# A nanobody against a Brevibacillus thioredoxin domain

The surface covered by this nanobody consisted of two loops and the helices beside them, on a thioredoxin domain-containing protein from Brevibacillus. Everything said here about structure and binding came from computed predictions, and none of it was measured.

The target sequence: MKEIIDVQKVIQVDLLHTEYSIFYLYTPLCGTCQIASQMVTMLEQLFPSVVFYRVNINTHKKLAQDWKITSVPCLIIYQRDREVARKYAFESVPDLYSWLQSLSIFQ

The starting nanobody: EVQLVESGGGLVQPGRSLTLSCAASGFTVSTYQMGWYRQAPGKQRELVAAIHGGRTNYADSVKGRFTISRDNAKNSIYLQMNSLRPEDTALYYCAASEIGSIYYYWGQGTQVTVSS

A model of the two together, with the target as the first chain:
């Protein structure tokens, strides 16, 4: 996953040139985020055409407000510059895979 | 009211050890995600160590030198800092959050200065 340092550049420039982007949102103190990050890393290998980002919400608090993030870990799907889905529950890689496959944007 | 009070900072020579303490009130340390952050002048605040449940996590720059621990009886967490380097000079903060929360409680910080 690509760690986001300049979130405004990603939103304003990079998303316009990418069909699908996935954002993994975390905080450093979050213990369950360590396990969730491992799941997302495995998921990334299953979707090589999708760009995966990771965002430390603790250093991007304006993003948390603008995207109305209520909890971590969180996975958010963008199609170009528009959010199309989000998920707060990370049960397993097969569950996450099935969830992504069920989204109309991949059909 | 949640409060976090750090202590144990000071001036030490390179290669020496120091132990930081964080006394918590308003919650039980075993039920929160807790850790230590540090901020050097002109830099962003960064995670040093985190503890929740039986799990710990460390920044790469401190692995093998620093150890985070929890004492439930004293409602406190600690940071044992060994083999201190000048690059460890920073204001050290205790931090706490509820499970899943994106919001942190912070202490006021304790200064650690590593200089010959």
């Amino acid at each position: 996953m690509k760690e986001i340092i300049d979130v405004q550049k990603v939103i304003q420039v990079d998303l316009l040139h990418t069909e699908y982007s996935i954002f993994y949102l975390y905080t450093p103190l979050c213990g369950t985020c360590q396990i969730a990050s491992q799941m997302v890393t495995m998921l990334e290998q299953l979707f090589p055409s999708v760009v995966f980002y990771r965002v430390n919400i603790n250093t991007h608090k304006k993003l948390a407000q603008d995207w109305k993030i209520t909890s971590v870990p969180c996975l958010i799907i963008y199609q170009r510059d528009r959010e199309v889905a989000r998920k707060y529950a990370f049960e397993s890689v097969p569950d996450l895979y099935s969830w992504l496959q069920s989204l109309s944007i991949f059909q | 009211e949640v409060q976090l009070v750090e202590s144990g900072g000071g001036l030490v020579q390179p290669g020496r050890s120091l132990t930081l303490s964080c006394a918590a009130s308003g919650f039980t340390v075993s039920t929160y995600q807790m850790g230590w952050y540090r901020q050097a002048p002109g830099k962003q605040r960064e995670l040093v160590a985190a503890i929740h449940g039986g799990r710990t996590n460390y920044a790469d720059s401190v692995k093998g030198r620093f150890t985070i621990s929890r004492d439930n009886a004293k409602n406190s967490i600690y940071l044992q800092m060994n083999s201190l380097r000048p690059e460890d000079t920073a204001l050290y903060y205790c931090a706490a959050s509820e499970i899943g929360s994106i919001y942190y409680y912070w202490g006021q910080g304790t200064q650690v200065t590593v200089s010959s």

One target loop ran from T27 to C30, the other from I69 to P73. Residues are numbered sequentially along each chain, without an antibody numbering scheme, and all substitutions are in the nanobody. Each mutant was compared with its parent, the best design up to that point.

## CDR1 and the CDR3 loop

We begin with T28P in CDR1, where the threonine had no lasting contact with the target. The substitution was predicted to be tolerated. Proline made no lasting contact either, which probably explains the indifference, and the starting design remained the parent.

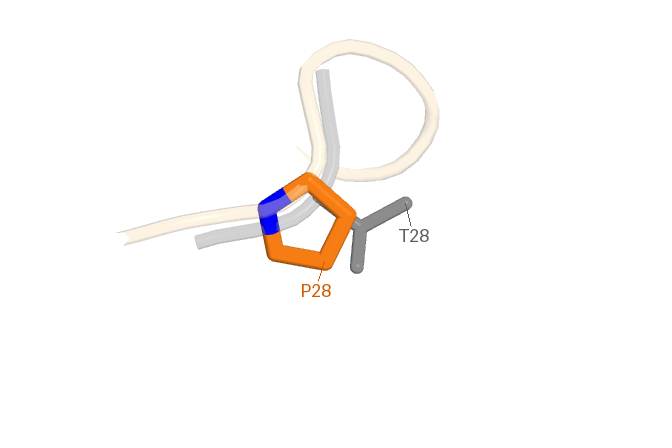
T28P, with the old side chain gray and the new one orange; target residues, blue in close-ups, are too distant to appear here. These views use one predicted model apiece and draw its polar contacts as dashes; the text goes by what most predictions agree on, which may be fewer bonds.

G100N changed a CDR3 glycine whose backbone hydrogen-bonded to target S71 and V72. Predicted affinity rose, and this mutant became the parent. Asparagine kept the backbone pairing with target V72 and lost the bond to S71, while adding hydrogen bonds to target T32 and the V72 backbone. Its amide probably helped by tying together two stretches of the site.

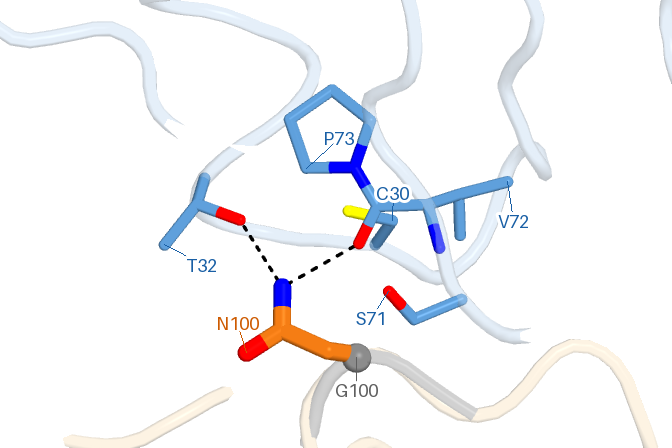
G100N beside target C30, T32, S71, V72 and P73.

In A96M+I102V, the alanine had grazed target L29, while the isoleucine had nestled among target I57, I69, S71 and V72. The pair was predicted to be severely damaging. No reliable binding pose emerged. Methionine may have crowded the target loop, but its effect could not be separated from that of valine.

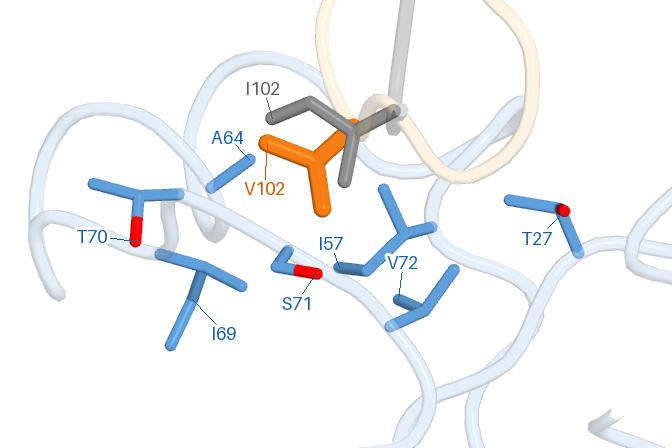
I102V among target I57, I69, S71 and V72.

Q33F+Y104Q altered two residues lying against target L29. Binder Q33 also hydrogen-bonded to the target G31 backbone, and Y104 to target T27, N58 and the L29 backbone. Predicted affinity fell. The mutant could not be placed with confidence, so we can only note that phenylalanine has no side-chain group to replace glutamine's hydrogen bond.

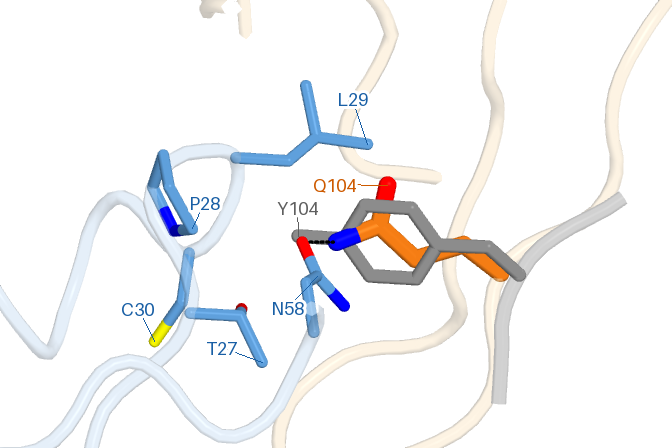
Y104Q with target T27, P28, L29, C30 and N58.

## CDR2 and the neighbouring helix

Over in CDR2, R55Y+N57S replaced an arginine that brushed target G31, T32 and I35, and an asparagine resting on target Q34. Predicted affinity was about the same, so the parent stayed. The new tyrosine lay against target Q34 and hydrogen-bonded to it, while serine hardly reached it, and framework Y37 lost a hydrogen bond to target N58. Gains and losses may have cancelled.

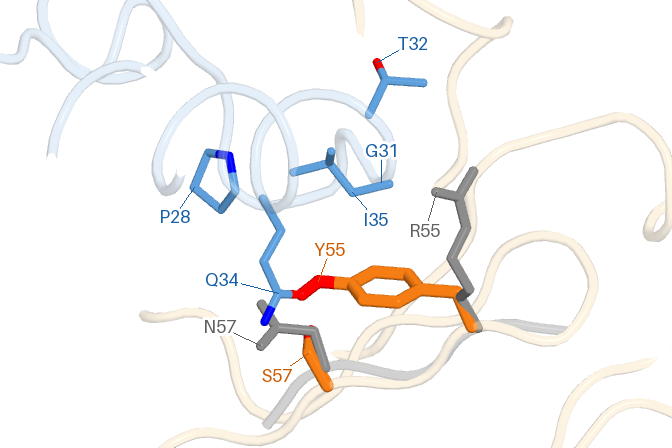
R55Y+N57S near target G31, T32, Q34 and I35.

## Around target L29 and V72

A95L+Y104V enlarged an alanine at the fringe of target L29 and shortened the tyrosine lying on target T27, L29 and N58. This was predicted to impair binding greatly. There was no dependable pose to inspect, and crowding by leucine was only one possible cause.

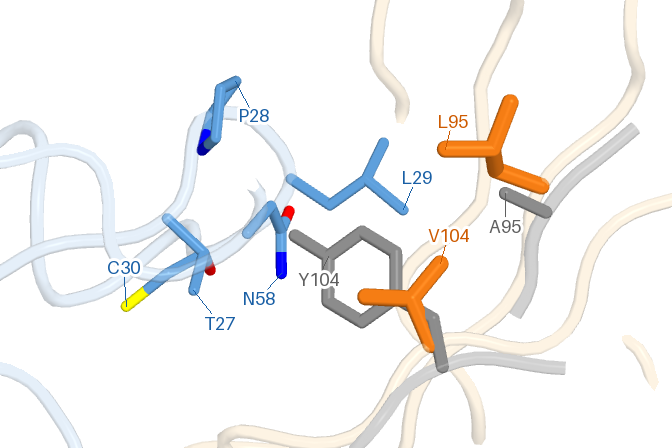
A95L+Y104V beside target T27, P28, L29 and N58.

Next came N100V+S101W. The asparagine had bridged target T32 and V72, and the serine had only skimmed target T27 and V72. Predicted affinity fell sharply, and no convincing complex formed in the model. Valine cannot make side-chain hydrogen bonds, and tryptophan may have been too large; either could have contributed.

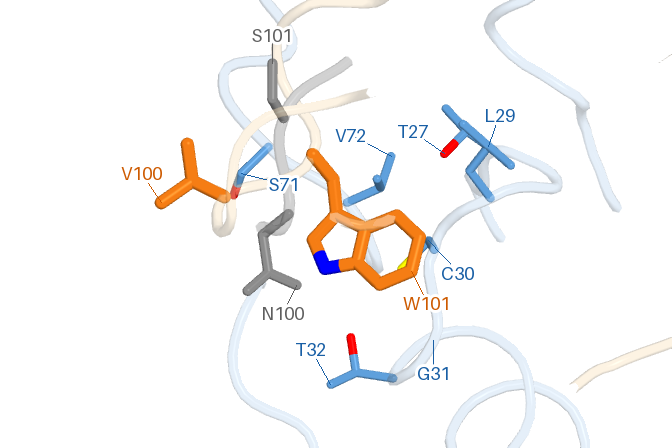
N100V+S101W laid onto the parent's pose, with target T27, T32, S71 and V72.

G35I+Y104F put a side chain on a CDR1 glycine just touching target L29, and took the hydroxyl from the tyrosine that hydrogen-bonded to target T27, L29 and N58. It was expected to reduce affinity substantially. The binding geometry was uncertain, though a branched side chain might well have lacked room where glycine had been.

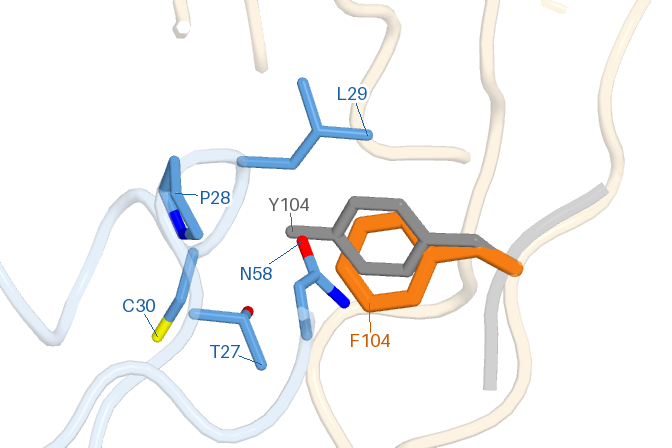
Y104F superimposed on the parent's pose, near target T27, L29 and N58.

G35M+S101L changed that same glycine by target L29, along with the serine at the edge of target T27 and V72. Predicted affinity was much lower, again without a trustworthy pose. Both substitutions added bulk, suggesting that a light contact need not mean spare room.

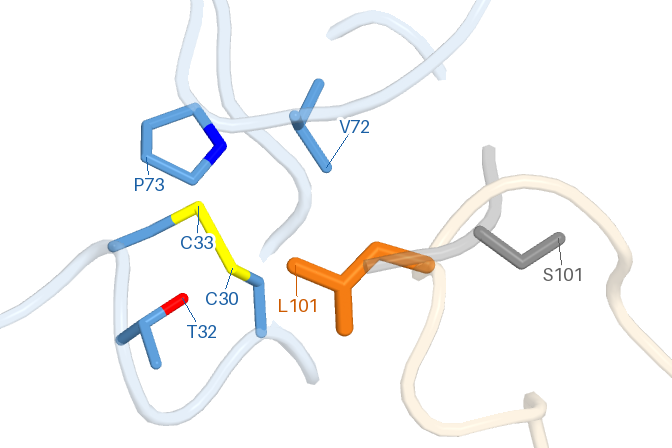
S101L laid onto the parent's pose, beside target C30, T32, C33, V72 and P73.

## CDR1 and CDR3 across the two target loops

In S30R+Q33E, the serine had no persistent target contact, while the glutamine touched target L29 and hydrogen-bonded to the target G31 backbone. The pair was predicted to be advantageous and joined G100N in the parent. Glutamate kept both interactions and also lay against target C30, whereas arginine found no steady partner. Elsewhere, binder Y37 lost its bond to target N58, and binder A50 its packing against target L29. The contacts pointed to position 33, but neither substitution was tested alone.

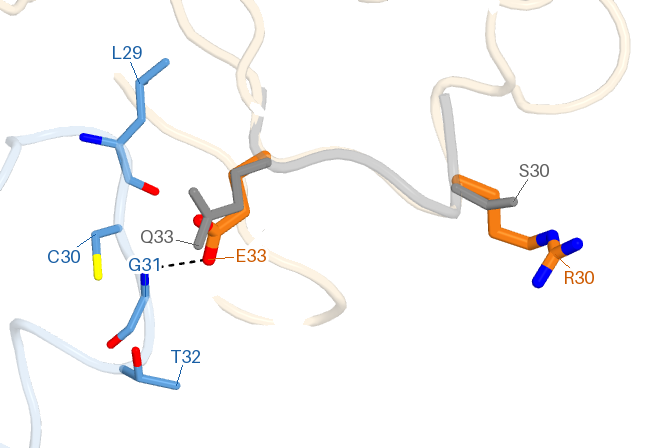
S30R+Q33E with target L29, C30, G31 and T32.

Y103G removed a CDR3 ring that had no consistent contact with the target. This single substitution was predicted to be highly damaging, and the mutant had no well-defined pose. Target contacts did not explain it. Perhaps the tyrosine supported the shape of CDR3, which a flexible glycine could not hold.

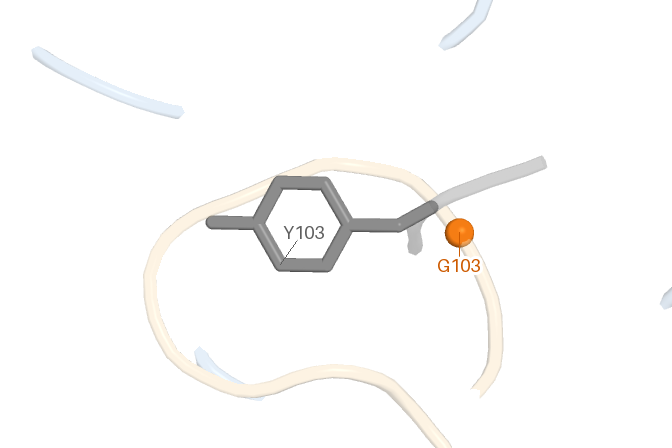
Y103G, with no target residue near enough to be drawn.

S97F+I102E replaced a serine grazing target L29 and the isoleucine seated among target I57, I69, S71 and V72. Predicted affinity dropped steeply. With no credible pose, the reasons remain inferences: burying a charge among nonpolar side chains is costly, and phenylalanine may have collided with the target loop.

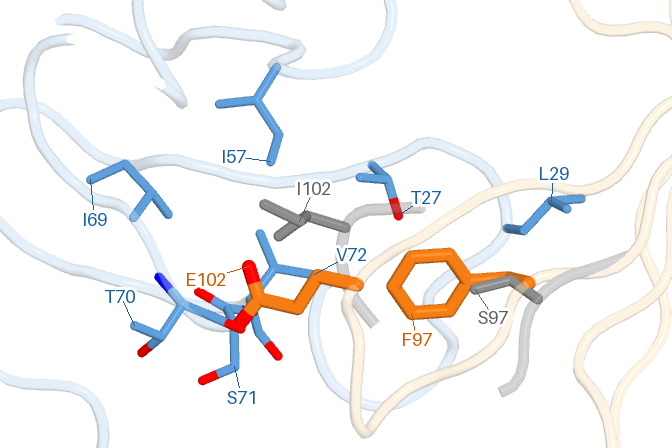
S97F+I102E placed on the parent's pose, with target L29, I57, I69, S71 and V72.

N100G restored the original glycine in place of the asparagine bonded to target T32 and V72. Predicted affinity was lower. Only the backbone pairing with target V72 survived, supporting the idea that the asparagine side chain was useful in this parent too.

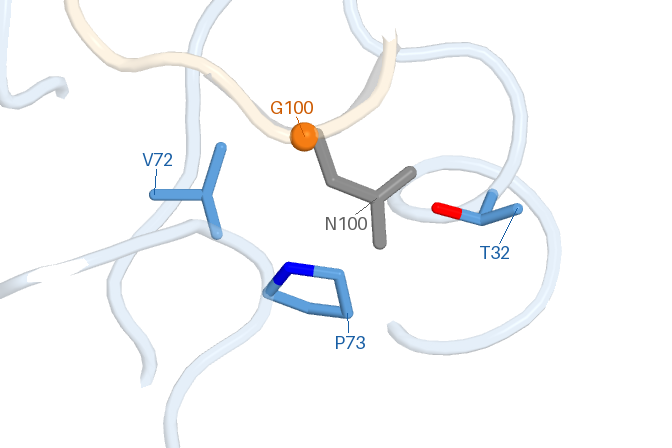
N100G beside target T32, V72 and P73.

I102E+Y104R introduced charges at the isoleucine facing target I57, I69, S71 and V72 and at the tyrosine covering target T27, L29 and N58. The combination was predicted to impair binding severely. It yielded no reliable complex, possibly because the charged groups would have had to shed water with no opposite charge among those target residues.

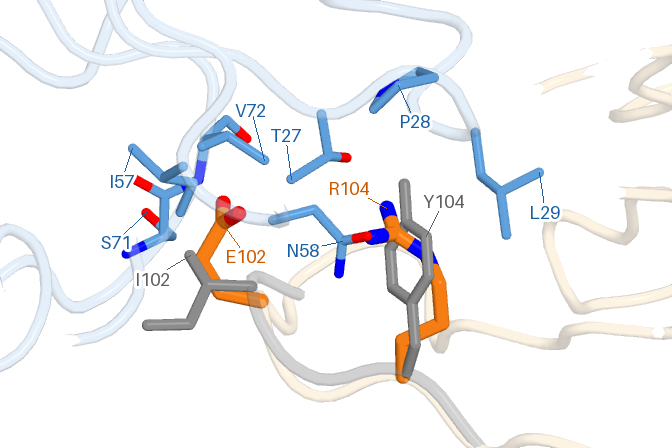
I102E+Y104R overlaid on the parent's pose, near target T27, L29, I57, N58 and V72.

Back in CDR1, T31D+E33D changed a threonine with no regular target contact and shortened the glutamate that met target L29, C30 and the G31 backbone. This mutant was expected to enhance affinity, and both substitutions were carried forward. Binder D33 kept the same interactions, D31 found no steady partner, and Y37 stopped resting on target P28. The shorter acid may have fitted more neatly, but the contacts offered no clear explanation.

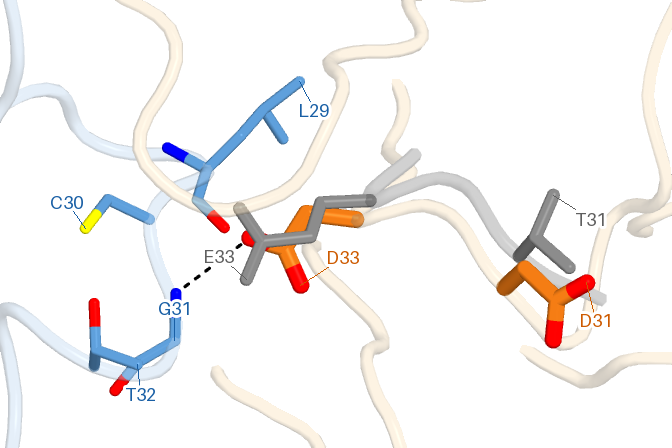
T31D+E33D with target L29, C30, G31 and T32.

## The target I57 and N58 patch, and CDR2

A50Y+I102M altered a CDR2 alanine that skimmed target P28 and L29, together with the isoleucine against target I57, I69, S71 and V72. Predicted affinity fell. Tyrosine packed and hydrogen-bonded with target Q34, and methionine kept isoleucine's partners while adding target T70, but binder Y37 lost its packing against target L29. The new contacts may have come at the expense of the overall fit.

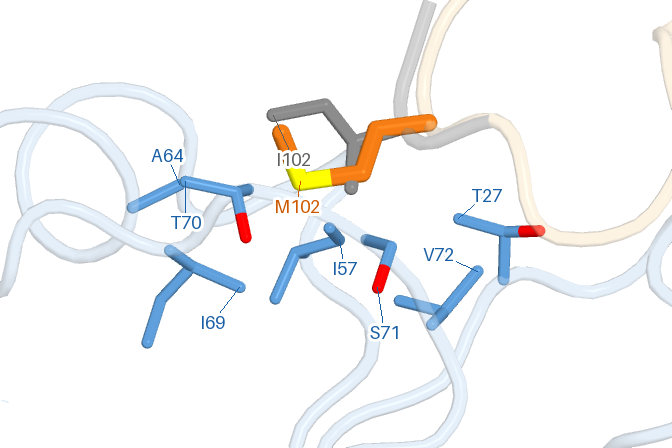
I102M among target I57, I69, T70, S71 and V72.

Y104A, on its own, removed the ring that lay on target T27, L29 and N58 and hydrogen-bonded to the L29 backbone. It was predicted to be tolerated, and the parent was retained. Alanine made no stable contact, but binder Y37 gained a hydrogen bond to the target L29 backbone, binder S97 settled against that leucine, and binder R55 against target I35. These may have compensated. So the earlier losses in pairs that included Y104 cannot simply be blamed on the missing tyrosine.

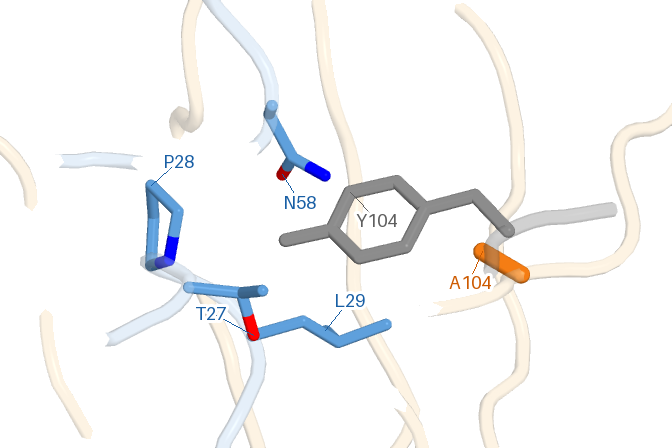
Y104A beside target T27, P28, L29 and N58.

N57T+I102T replaced an asparagine now only brushing target Q34 and the isoleucine contacting target I57, I69, S71 and V72. Predicted affinity hardly moved, and the parent stayed. Binder T57 had no lasting contact, while T102 still met target I57 and S71. A smaller, uncharged, branched residue apparently sufficed there, at least in this pairing.

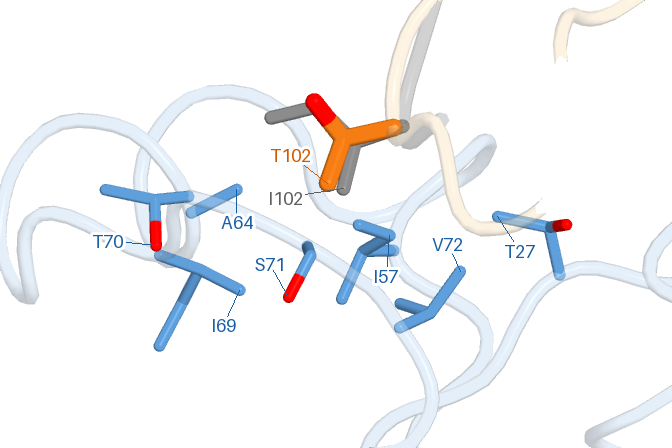
I102T with target I57, I69, S71 and V72.

## The interface as a whole

The best design was the T31D+E33D mutant, which differed from the start by S30R+T31D+Q33D+G100N. Its predicted affinity was far higher than the starting nanobody's, although its modelled interface was only moderately confident.

Its sequence: EVQLVESGGGLVQPGRSLTLSCAASGFTVRDYDMGWYRQAPGKQRELVAAIHGGRTNYADSVKGRFTISRDNAKNSIYLQMNSLRPEDTALYYCAASEINSIYYYWGQGTQVTVSS

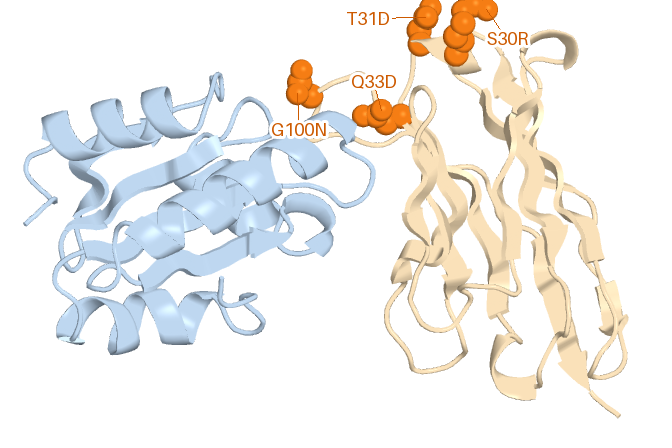
The whole final complex, with the target pale blue, the nanobody pale orange and the side chains that differ from the start as orange spheres.

So what did this target want? The predictions most clearly favored asparagine at binder position 100, linking target T32 to the V72 backbone, a preference tested in both directions. At position 33 they favored an acidic residue, ultimately aspartate, against target L29, C30 and G31, though each gain came with another CDR1 substitution. Binder Y37, L47 and H52 completed that side, resting on target L29, P28 and G31 respectively.

At binder position 102, isoleucine suited the nonpolar patch of target I57, I69 and V72; threonine was tolerated in one pair, while both pairs containing glutamate fared very poorly. Binder Y104 covered target T27, L29 and N58 yet could give way to alanine, whereas Y103, with no steady contact, could not give way to glycine.

The predictions also favored keeping binder positions 35, 95, 96, 97 and 101 small. Every mutant that added bulk there had much lower predicted affinity, although each carried two substitutions. Large side chains at those positions, a charge at 102 and glycine at 103 were the choices the predictions argued against.